Mutating an antibody Fv against an ESAT-6-like protein

The target was an ESAT-6-like protein from Bacillota: MKISVDYSEVYQASVYVKNKADSYNDLIQNLYKRVEQMQSIWQGVDHLAFQNQLEEFRPSLNEMYQVILEYSHVLKQTASVYEKLQQDRVQQAKLLL

The starting Fv, with heavy (HC) and light (LC) chains each numbered sequentially, was: VH: QVQLVQSGAEVKKPGSSVKVSCKASGGNSVVPYYSWVRQAPGQGLEWMGGIYIFSDRTNYAQKFQGRVTITADESTSTAYMELSSLRSEDTAVYYCAREAFYRRTMVMDVWGKGTTVTVSS VL: QSVLTQPPSVSAAPGQKVTISCSGSSSKIGLPYVSWYQQLPGTAPKLLIYDNNNRPSGIPDRFSGSKSGTSATLGITGLQTGDEADYYCGTQGFIGTPGVVFGGGTKLTVL

In silico complex, binder last:
Amino acid sequence: MKISVDYSEVYQASVYVKNKADSYNDLIQNLYKRVEQMQSIWQGVDHLAFQNQLEEFRPSLNEMYQVILEYSHVLKQTASVYEKLQQDRVQQAKLLL
Amino acid sequence: QVQLVQSGAEVKKPGSSVKVSCKASGGNSVVPYYSWVRQAPGQGLEWMGGIYIFSDRTNYAQKFQGRVTITADESTSTAYMELSSLRSEDTAVYYCAREAFYRRTMVMDVWGKGTTVTVSS
Amino acid sequence: QSVLTQPPSVSAAPGQKVTISCSGSSSKIGLPYVSWYQQLPGTAPKLLIYDNNNRPSGIPDRFSGSKSGTSATLGITGLQTGDEADYYCGTQGFIGTPGVVFGGGTKLTVL
Repeated sequence: MKISVDYSEVYQASVYVKNKADSYNDLIQNLYKRVEQMQSIWQGVDHLAFQNQLEEFRPSLNEMYQVILEYSHVLKQTASVYEKLQQDRVQQAKLLL
Repeated sequence: QVQLVQSGAEVKKPGSSVKVSCKASGGNSVVPYYSWVRQAPGQGLEWMGGIYIFSDRTNYAQKFQGRVTITADESTSTAYMELSSLRSEDTAVYYCAREAFYRRTMVMDVWGKGTTVTVSS
Repeated sequence: QSVLTQPPSVSAAPGQKVTISCSGSSSKIGLPYVSWYQQLPGTAPKLLIYDNNNRPSGIPDRFSGSKSGTSATLGITGLQTGDEADYYCGTQGFIGTPGVVFGGGTKLTVL
């Protein structure tokens, strides 16, 4: 029984993960943009405290974006390695003919 | 250890463009974000912009918006910065740097040696 | 004008202590997390301090950082002639986002 990795499916998974990372990043940017826009209708110490607390979360959210992007890159490189390996094995099989 | 290798010095005329490259080499460290920083003679450091190499998303300093274009080639681990409509005040050393998270902030922890661009007639 | 204000120069003798200040101009965001960079003559900058007071590996403990309110301070003890450099503070426009807003820089002279 031959078991083969479909490297095009791994590659498509990498693209899916990248697209989800980008959507996640857009959501984060929109969240912070909306909080900044609330400044015109929400004044005083309560808004400043909330905004400061939200700013403390931002680094972790941005780091997660970068981590997810790096995971997508690993999937993409893995797919490329398997594609090259399969092409090399096919070429070697052709030489036996 | 990761090293950032930049392209060589350039002499340019006013009104032209320059494209500087920055290639990550050595070590196994990933460079997910390349930043570009310039320094005119006798002046301070000035962030120009950068790129997330895996998403091609860019950030530009407002001062350079419209004149700078930052691109990347993920397959070669190389970022490029192109500055157009050059003026004599664009004479500077142009650095690339890796930005990485150190606990809560992104900092520039690996720097290229710089590329001198001279703009003169 | 720079958002971060540094003195243009400082000087001290070998073996002494020097401090370099970095002041924020915006009270809305302050200076939440400050980094410091050393630029030796003719070389690229090097990360010296991150997250207000942490040293990356390889930076000797005679370099220190602190932050109070909208002001940050780089301290250097046991000054050596090799410490003669330009020193830049840096912060981010938004915490955890790319890009560093640099101070104007401080030239340290060791006499």

All structures and binding effects here were predicted by a model, and experiments might show otherwise.

The first mutant carried HC Ser55→Gln in CDR-H2, where the serine hydrogen-bonded to target Tyr65 and lay against Leu69. The mutation was predicted to impair binding severely, so the starting design remained the running best. No reliable binding pose emerged; glutamine may have been too long for the site.

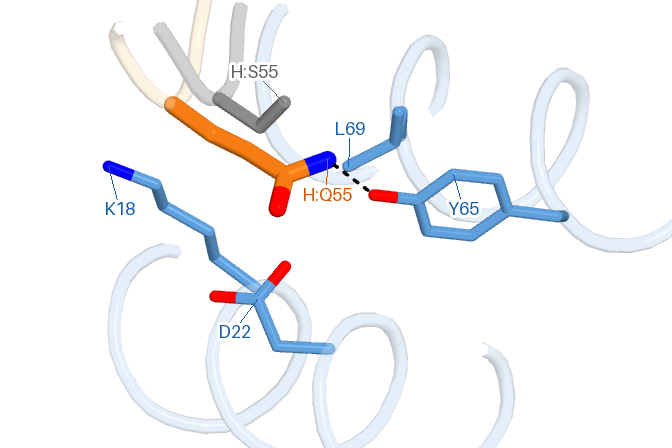
HC Ser55→Gln is shown near target Tyr65 and Leu69, with the old side chain gray, the new one orange and target residues blue. The close-ups each come from a single predicted structure, whose polar contacts are dashed; the text follows the consensus of the predictions, so the two can differ.

HC Tyr52→His, in the same loop, changed a ring that rested on target Tyr65 and Leu69. The calculation strongly disfavored it and could not place the antibody with confidence. The smaller, more polar imidazole probably covered this hydrophobic patch poorly.

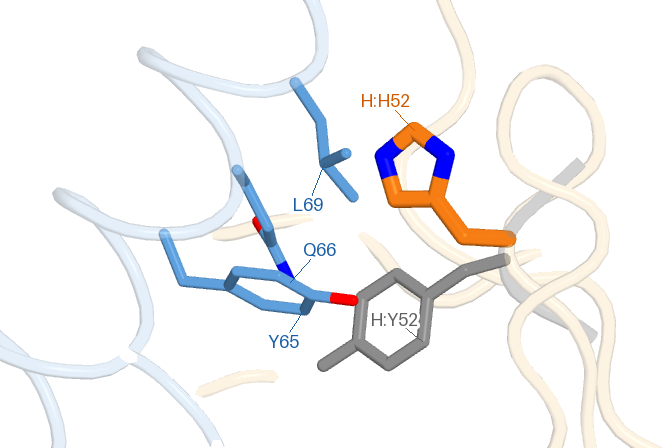
HC Tyr52→His is shown with target Tyr65, Gln66 and Leu69.

HC Ser55→Asp put a charge in place of the hydroxyl bonded to target Tyr65. This mutant was expected to be a much weaker binder. Its pose was uncertain, but a carboxylate would plausibly be ill suited to the neighborhood of the target's nonpolar Leu69 and acidic Asp22.

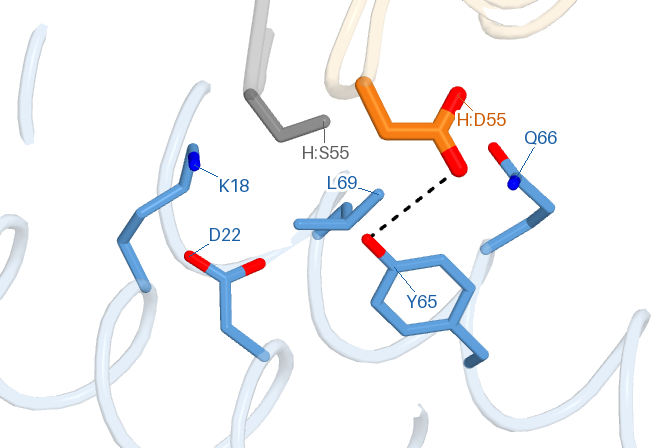
HC Ser55→Asp is shown with target Asp22, Tyr65 and Leu69.

The next mutant combined HC Ser55→Asn, Arg57→Lys and Phe101→Gly. Near Ser55, HC Arg57 formed salt bridges with target Asp22 and Asp26, while HC Phe101 in CDR-H3 covered target Pro59, Asn62, Glu63 and Gln66. The set was predicted to impair binding greatly and gave no dependable pose. Losing the phenyl ring could have been costly, though its effect was not isolated.

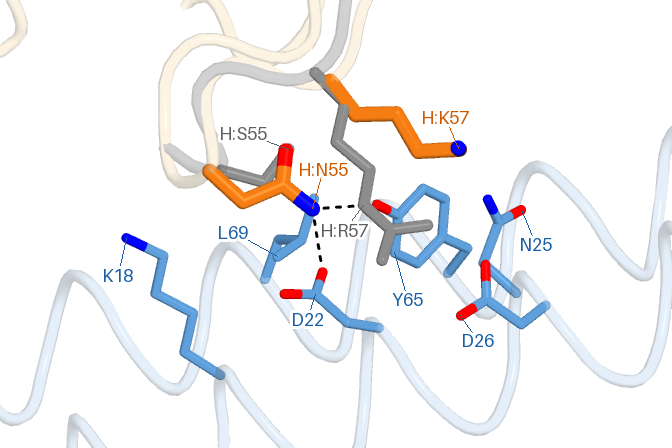
HC Ser55→Asn and Arg57→Lys appear with target Asp22, Asp26 and Tyr65.

HC Tyr52→His returned alongside HC Phe54→His and LC Phe94→Ser. HC Phe54 contacted target Leu69, Glu70 and His73, and LC Phe94 leaned on target Arg58. The combination was heavily disfavored by the calculation, with its placement unresolved. Histidine at HC position 52 had sufficed for a large loss, so little could be learned about the other mutations.

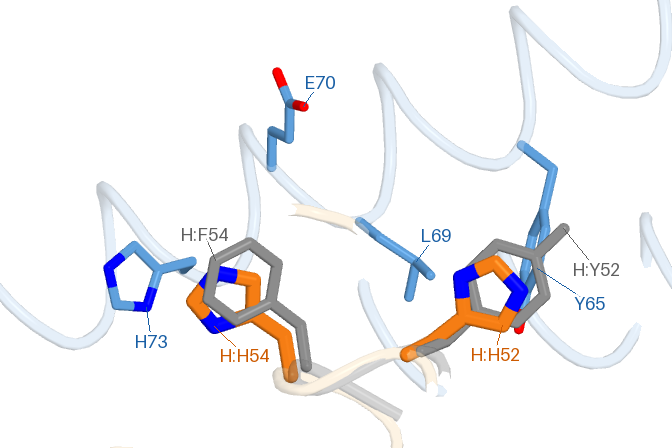
HC Phe54→His and Tyr52→His are overlaid on the earlier pose beside target Tyr65, Leu69 and His73.

HC Phe101→Asp replaced the ring spanning target Pro59 to Gln66. A far weaker binder was expected, and no trustworthy contacts could be assigned. Aspartate presumably sacrificed nonpolar packing while bringing negative charge close to target Glu63.

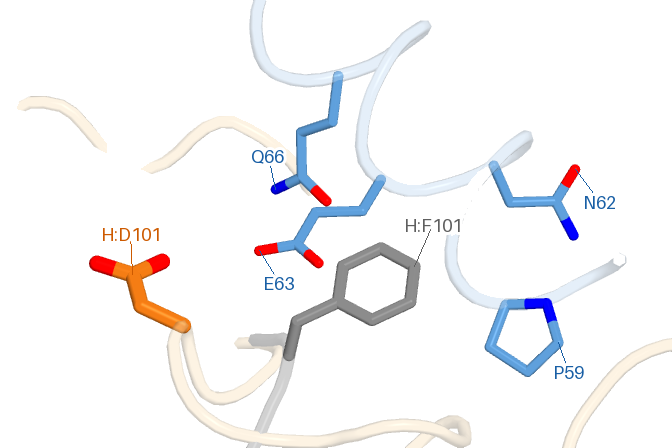
HC Phe101→Asp is overlaid on the earlier pose beside target Pro59, Asn62, Glu63 and Gln66.

HC Phe101→Tyr was joined by LC Ile95→Tyr and Gly96→Val. In CDR-L3, the isoleucine touched target Pro59 and the glycine backbone hydrogen-bonded to target Asn62. These mutations were predicted to impair binding, though less drastically than the preceding ones. The pose was unreliable, but every side chain had grown, making crowding a possible cause.

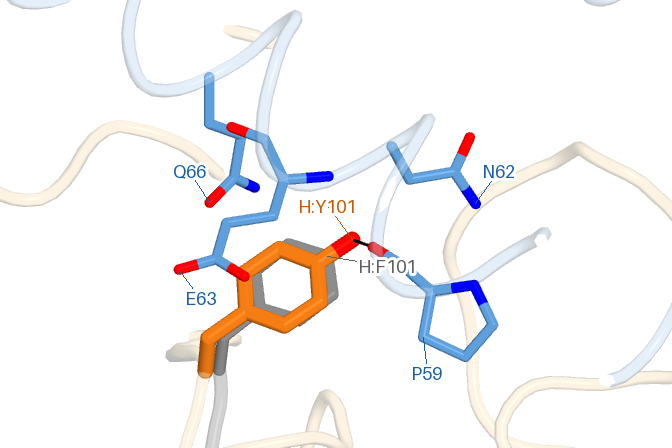
HC Phe101→Tyr is shown with target Pro59, Asn62, Glu63 and Gln66.

HC Tyr52→Phe removed only the hydroxyl from the ring lying on target Tyr65 and Leu69. The calculation strongly disfavored the mutant and found no convincing pose. The hydroxyl therefore seemed to matter, although the tyrosine's packing contacts did not explain why.

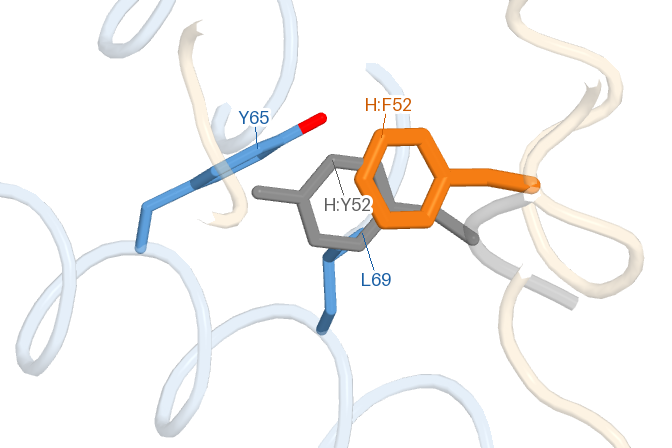
HC Tyr52→Phe is shown with target Tyr65 and Leu69.

HC Pro32→Ile, Ser55→Phe and Met106→Asp altered all three heavy-chain loops. The proline sat against target Gln66, the methionine grazed it, and the serine bonded to target Tyr65. The result was expected to be a much weaker binder and lacked a clear pose. No single cause could be assigned, but every replacement of HC Ser55 had been larger and had accompanied a steep loss.

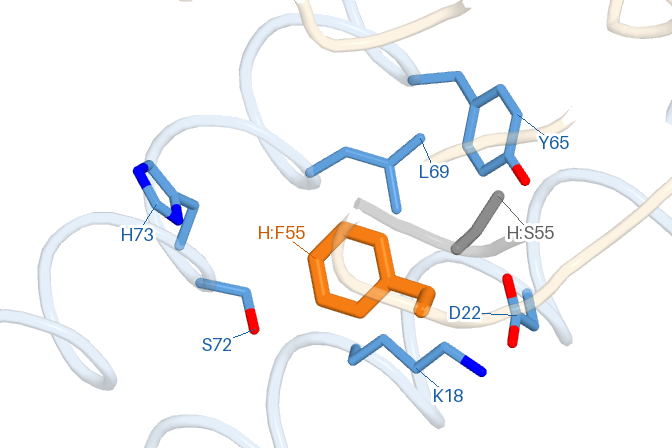
HC Ser55→Phe is shown with target Tyr65, Leu69, Ser72 and His73.

Another mutant carried HC Phe54→Asn, Phe101→Tyr and Arg103→Val, changing the rings over target Leu69 and Pro59 and an arginine that brushed target Glu63. Together they were predicted to impair binding sharply, leaving the geometry undetermined. Lost aromatic packing or reduced positive charge near an acidic surface might have contributed.

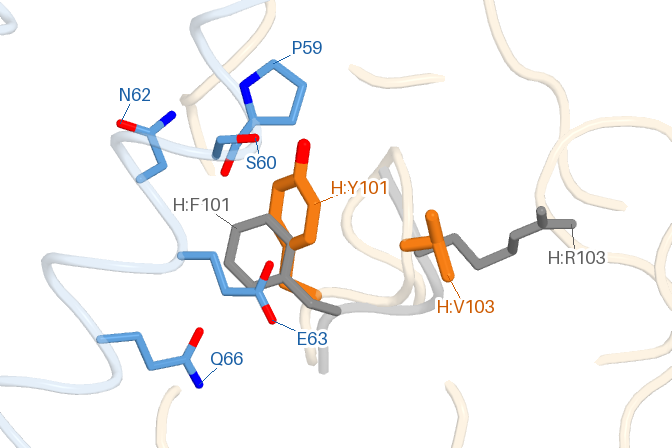
HC Phe101→Tyr and Arg103→Val are overlaid on the earlier pose beside target Pro59, Glu63 and Gln66.

HC Arg57→Lys, HC Arg104→Lys and LC Ile95→Leu came next. The first arginine paired with target Asp22 and Asp26; the second only skimmed target Pro59, on which the isoleucine rested. The calculation disfavored this mutant by a wide margin and yielded no credible complex. Since charge was preserved, side-chain shape or hydrogen-bond geometry probably mattered somewhere in the set.

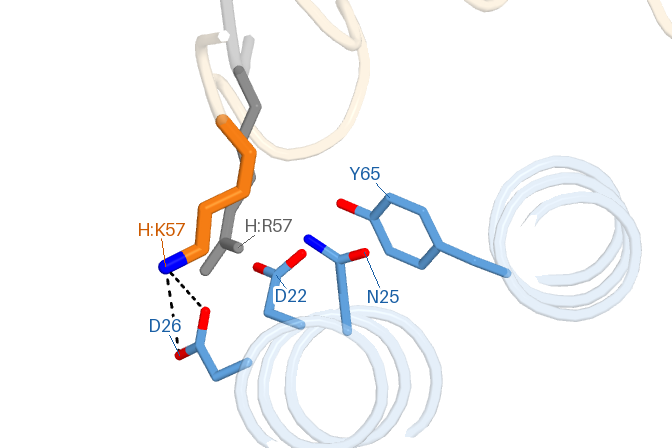
HC Arg57→Lys is shown with target Asp22, Asn25, Asp26 and Tyr65.

HC Tyr52→Leu, HC Phe54→Ser and LC Ile95→Gln changed the rings around target Leu69 and the isoleucine on target Pro59. This mutant was expected to be a far weaker binder. It could not be positioned reliably, perhaps because so much nonpolar surface was gone.

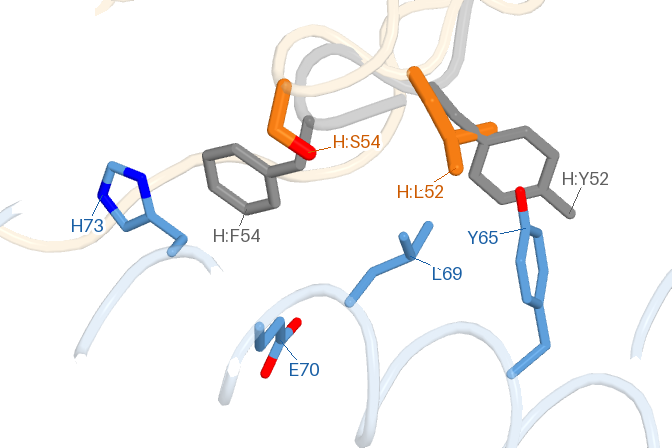
HC Phe54→Ser and Tyr52→Leu are overlaid on the earlier pose beside target Tyr65, Leu69 and His73.

HC Arg57→Glu reversed the charge facing target Asp22 and Asp26. It was predicted to impair binding severely, and the starting design was still the running best. No pose was well supported, but repulsion between carboxylates offered a likely explanation.

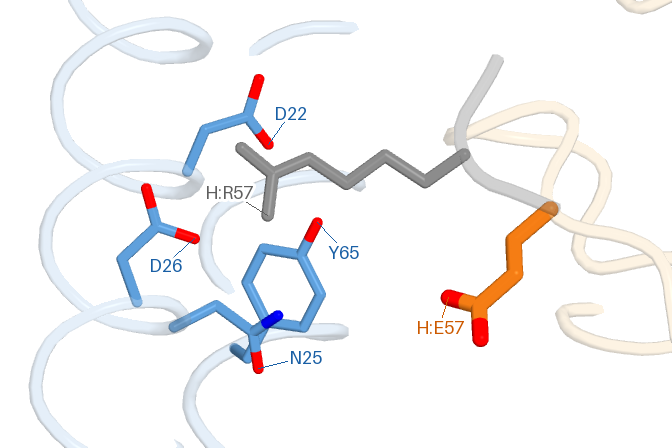
HC Arg57→Glu is shown with target Asp22 and Asp26.

HC Pro32→Leu replaced the CDR-H1 proline that lay against target Gln66. The mutation was favored by the calculation and entered the running best. Leucine packed against target Glu70, which HC Phe54 no longer touched, while HC Tyr52 gained contact with target Gln66. Reaching Glu70, or freeing the loop from proline's backbone constraint, may have helped.

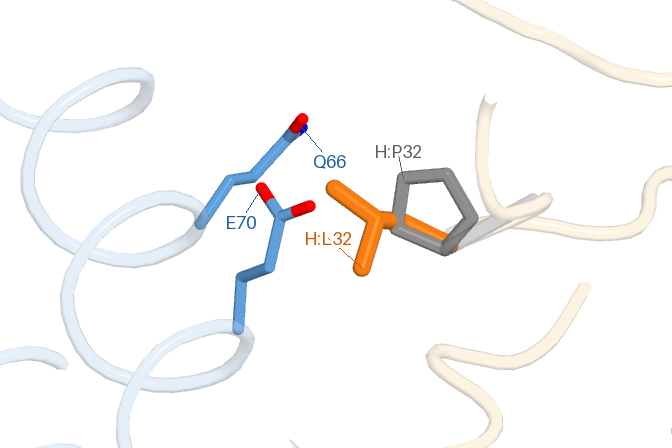
HC Pro32→Leu is shown with target Gln66 and Glu70.

To this design were added HC Glu99→Leu, LC Gly30→Tyr and LC Gly96→Glu. The first two positions had no consistent target contact, and the third bonded through its backbone to target Asn62. The combination was predicted to improve binding, and all three mutations were carried forward. LC Tyr30 lay against target Asn52 and Glu56, hydrogen-bonding to the latter, and LC Glu96 formed a salt bridge with target Lys33. HC Leu99 merely grazed target Gln66.

The pose also shifted. HC Phe101 exchanged target Asn62 and Gln66 for Ser60, HC Thr105 and Met106 gained target Pro59 and Asn62 respectively, and LC Phe94 lost its packing against target Arg58. The new light-chain contacts were a plausible source of the gain, but no mutation was tested alone.

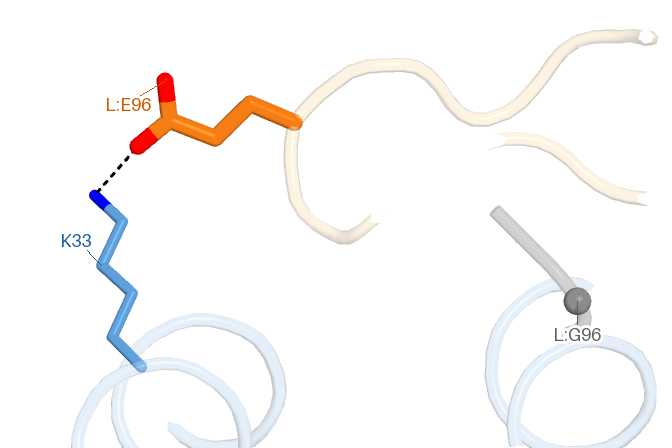
LC Gly96→Glu is shown with target Lys33, the old binder overlaid on the new pose.

The following mutant introduced HC Arg57→Asn, HC Thr105→Gly and LC Phe94→Tyr. In the running best, the arginine touched target Asp22 and paired with Asp26, the threonine met target Pro59, and the phenylalanine brushed target Arg58. A weaker binder was expected, and the mutations were dropped. HC Asn57 hydrogen-bonded to target Tyr65 instead, while the glycine and tyrosine made only marginal contact. The missing salt bridge was one likely cost.

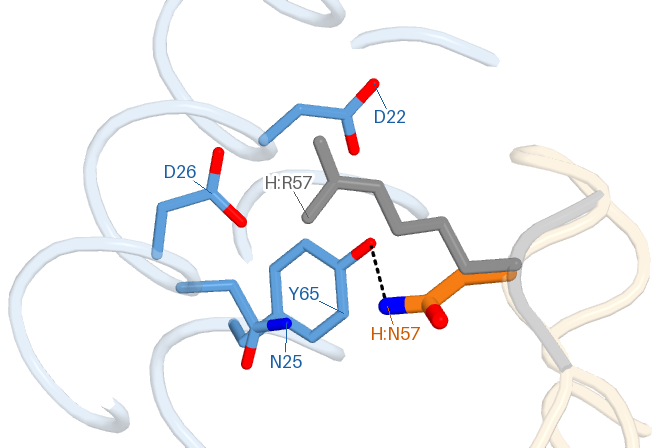
HC Arg57→Asn is shown with target Asp22, Asp26 and Tyr65.

HC Arg57→Asn was then made alone, isolating the change opposite target Asp22 and Asp26. It too was disfavored by the calculation. Asparagine again bonded to target Tyr65, but HC Phe54 lost target Leu69 and LC Glu96 lost its salt bridge to target Lys33. The arginine thus appeared to steady the wider interface in a way the short, neutral amide could not.

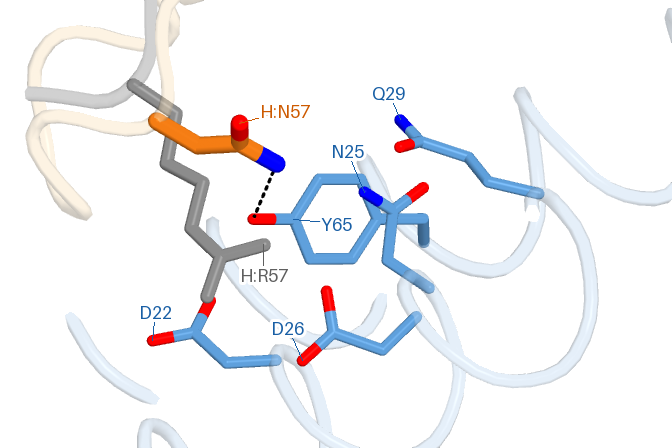
HC Arg57→Asn is shown with target Asp22, Asp26, Gln29 and Tyr65.

HC Leu32→Ser changed a leucine that by now contacted both Gln66 and Glu70 of the target. This mutant was expected to be a stronger binder and became the running best. Serine stayed against target Glu70 and added a hydrogen bond to it. Both leucine and serine had reached that glutamate where proline had not, and a hydroxyl probably suited it better. Isoleucine, tried only with other mutations, could not be judged.

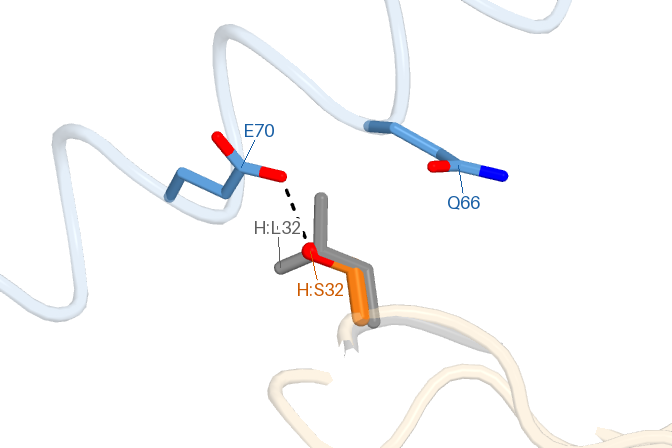
HC Leu32→Ser is shown with target Gln66 and Glu70.

The best design overall carried HC Pro32→Ser, HC Glu99→Leu, LC Gly30→Tyr and LC Gly96→Glu: VH: QVQLVQSGAEVKKPGSSVKVSCKASGGNSVVSYYSWVRQAPGQGLEWMGGIYIFSDRTNYAQKFQGRVTITADESTSTAYMELSSLRSEDTAVYYCARLAFYRRTMVMDVWGKGTTVTVSS VL: QSVLTQPPSVSAAPGQKVTISCSGSSSKIYLPYVSWYQQLPGTAPKLLIYDNNNRPSGIPDRFSGSKSGTSATLGITGLQTGDEADYYCGTQGFIETPGVVFGGGTKLTVL

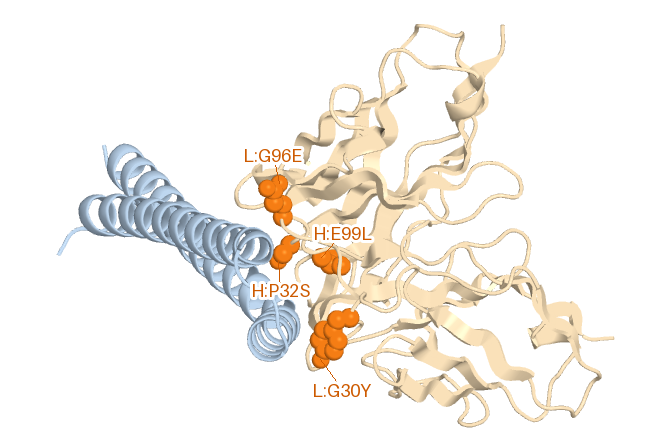
The final complex is shown with the target pale blue, the binder pale orange and side chains that differ from the start as orange spheres.

This design was expected to be a much stronger binder than the start, although its modelled interface was only moderately certain. The predictions favored aromatic HC Tyr52 and Phe54 around target Leu69, a small hydroxyl at HC Ser55 for target Tyr65, and HC Phe101 over target Pro59. Around these they favored complementary charges: HC Arg57 for target Asp22 and Asp26, and LC Glu96 for target Lys33, with the unvaried HC Glu74 pairing with target Lys76. Hydrogen-bond donors at HC Ser32 and LC Tyr30 met target Glu70 and Glu56, though the light-chain mutations were supported only as a group with HC Leu99. The changes to avoid, by these predictions, were enlarging HC Ser55, altering HC Tyr52 even subtly, stripping away the aromatic rings, shortening or neutralizing HC Arg57, and placing an acid at HC position 57 or 101.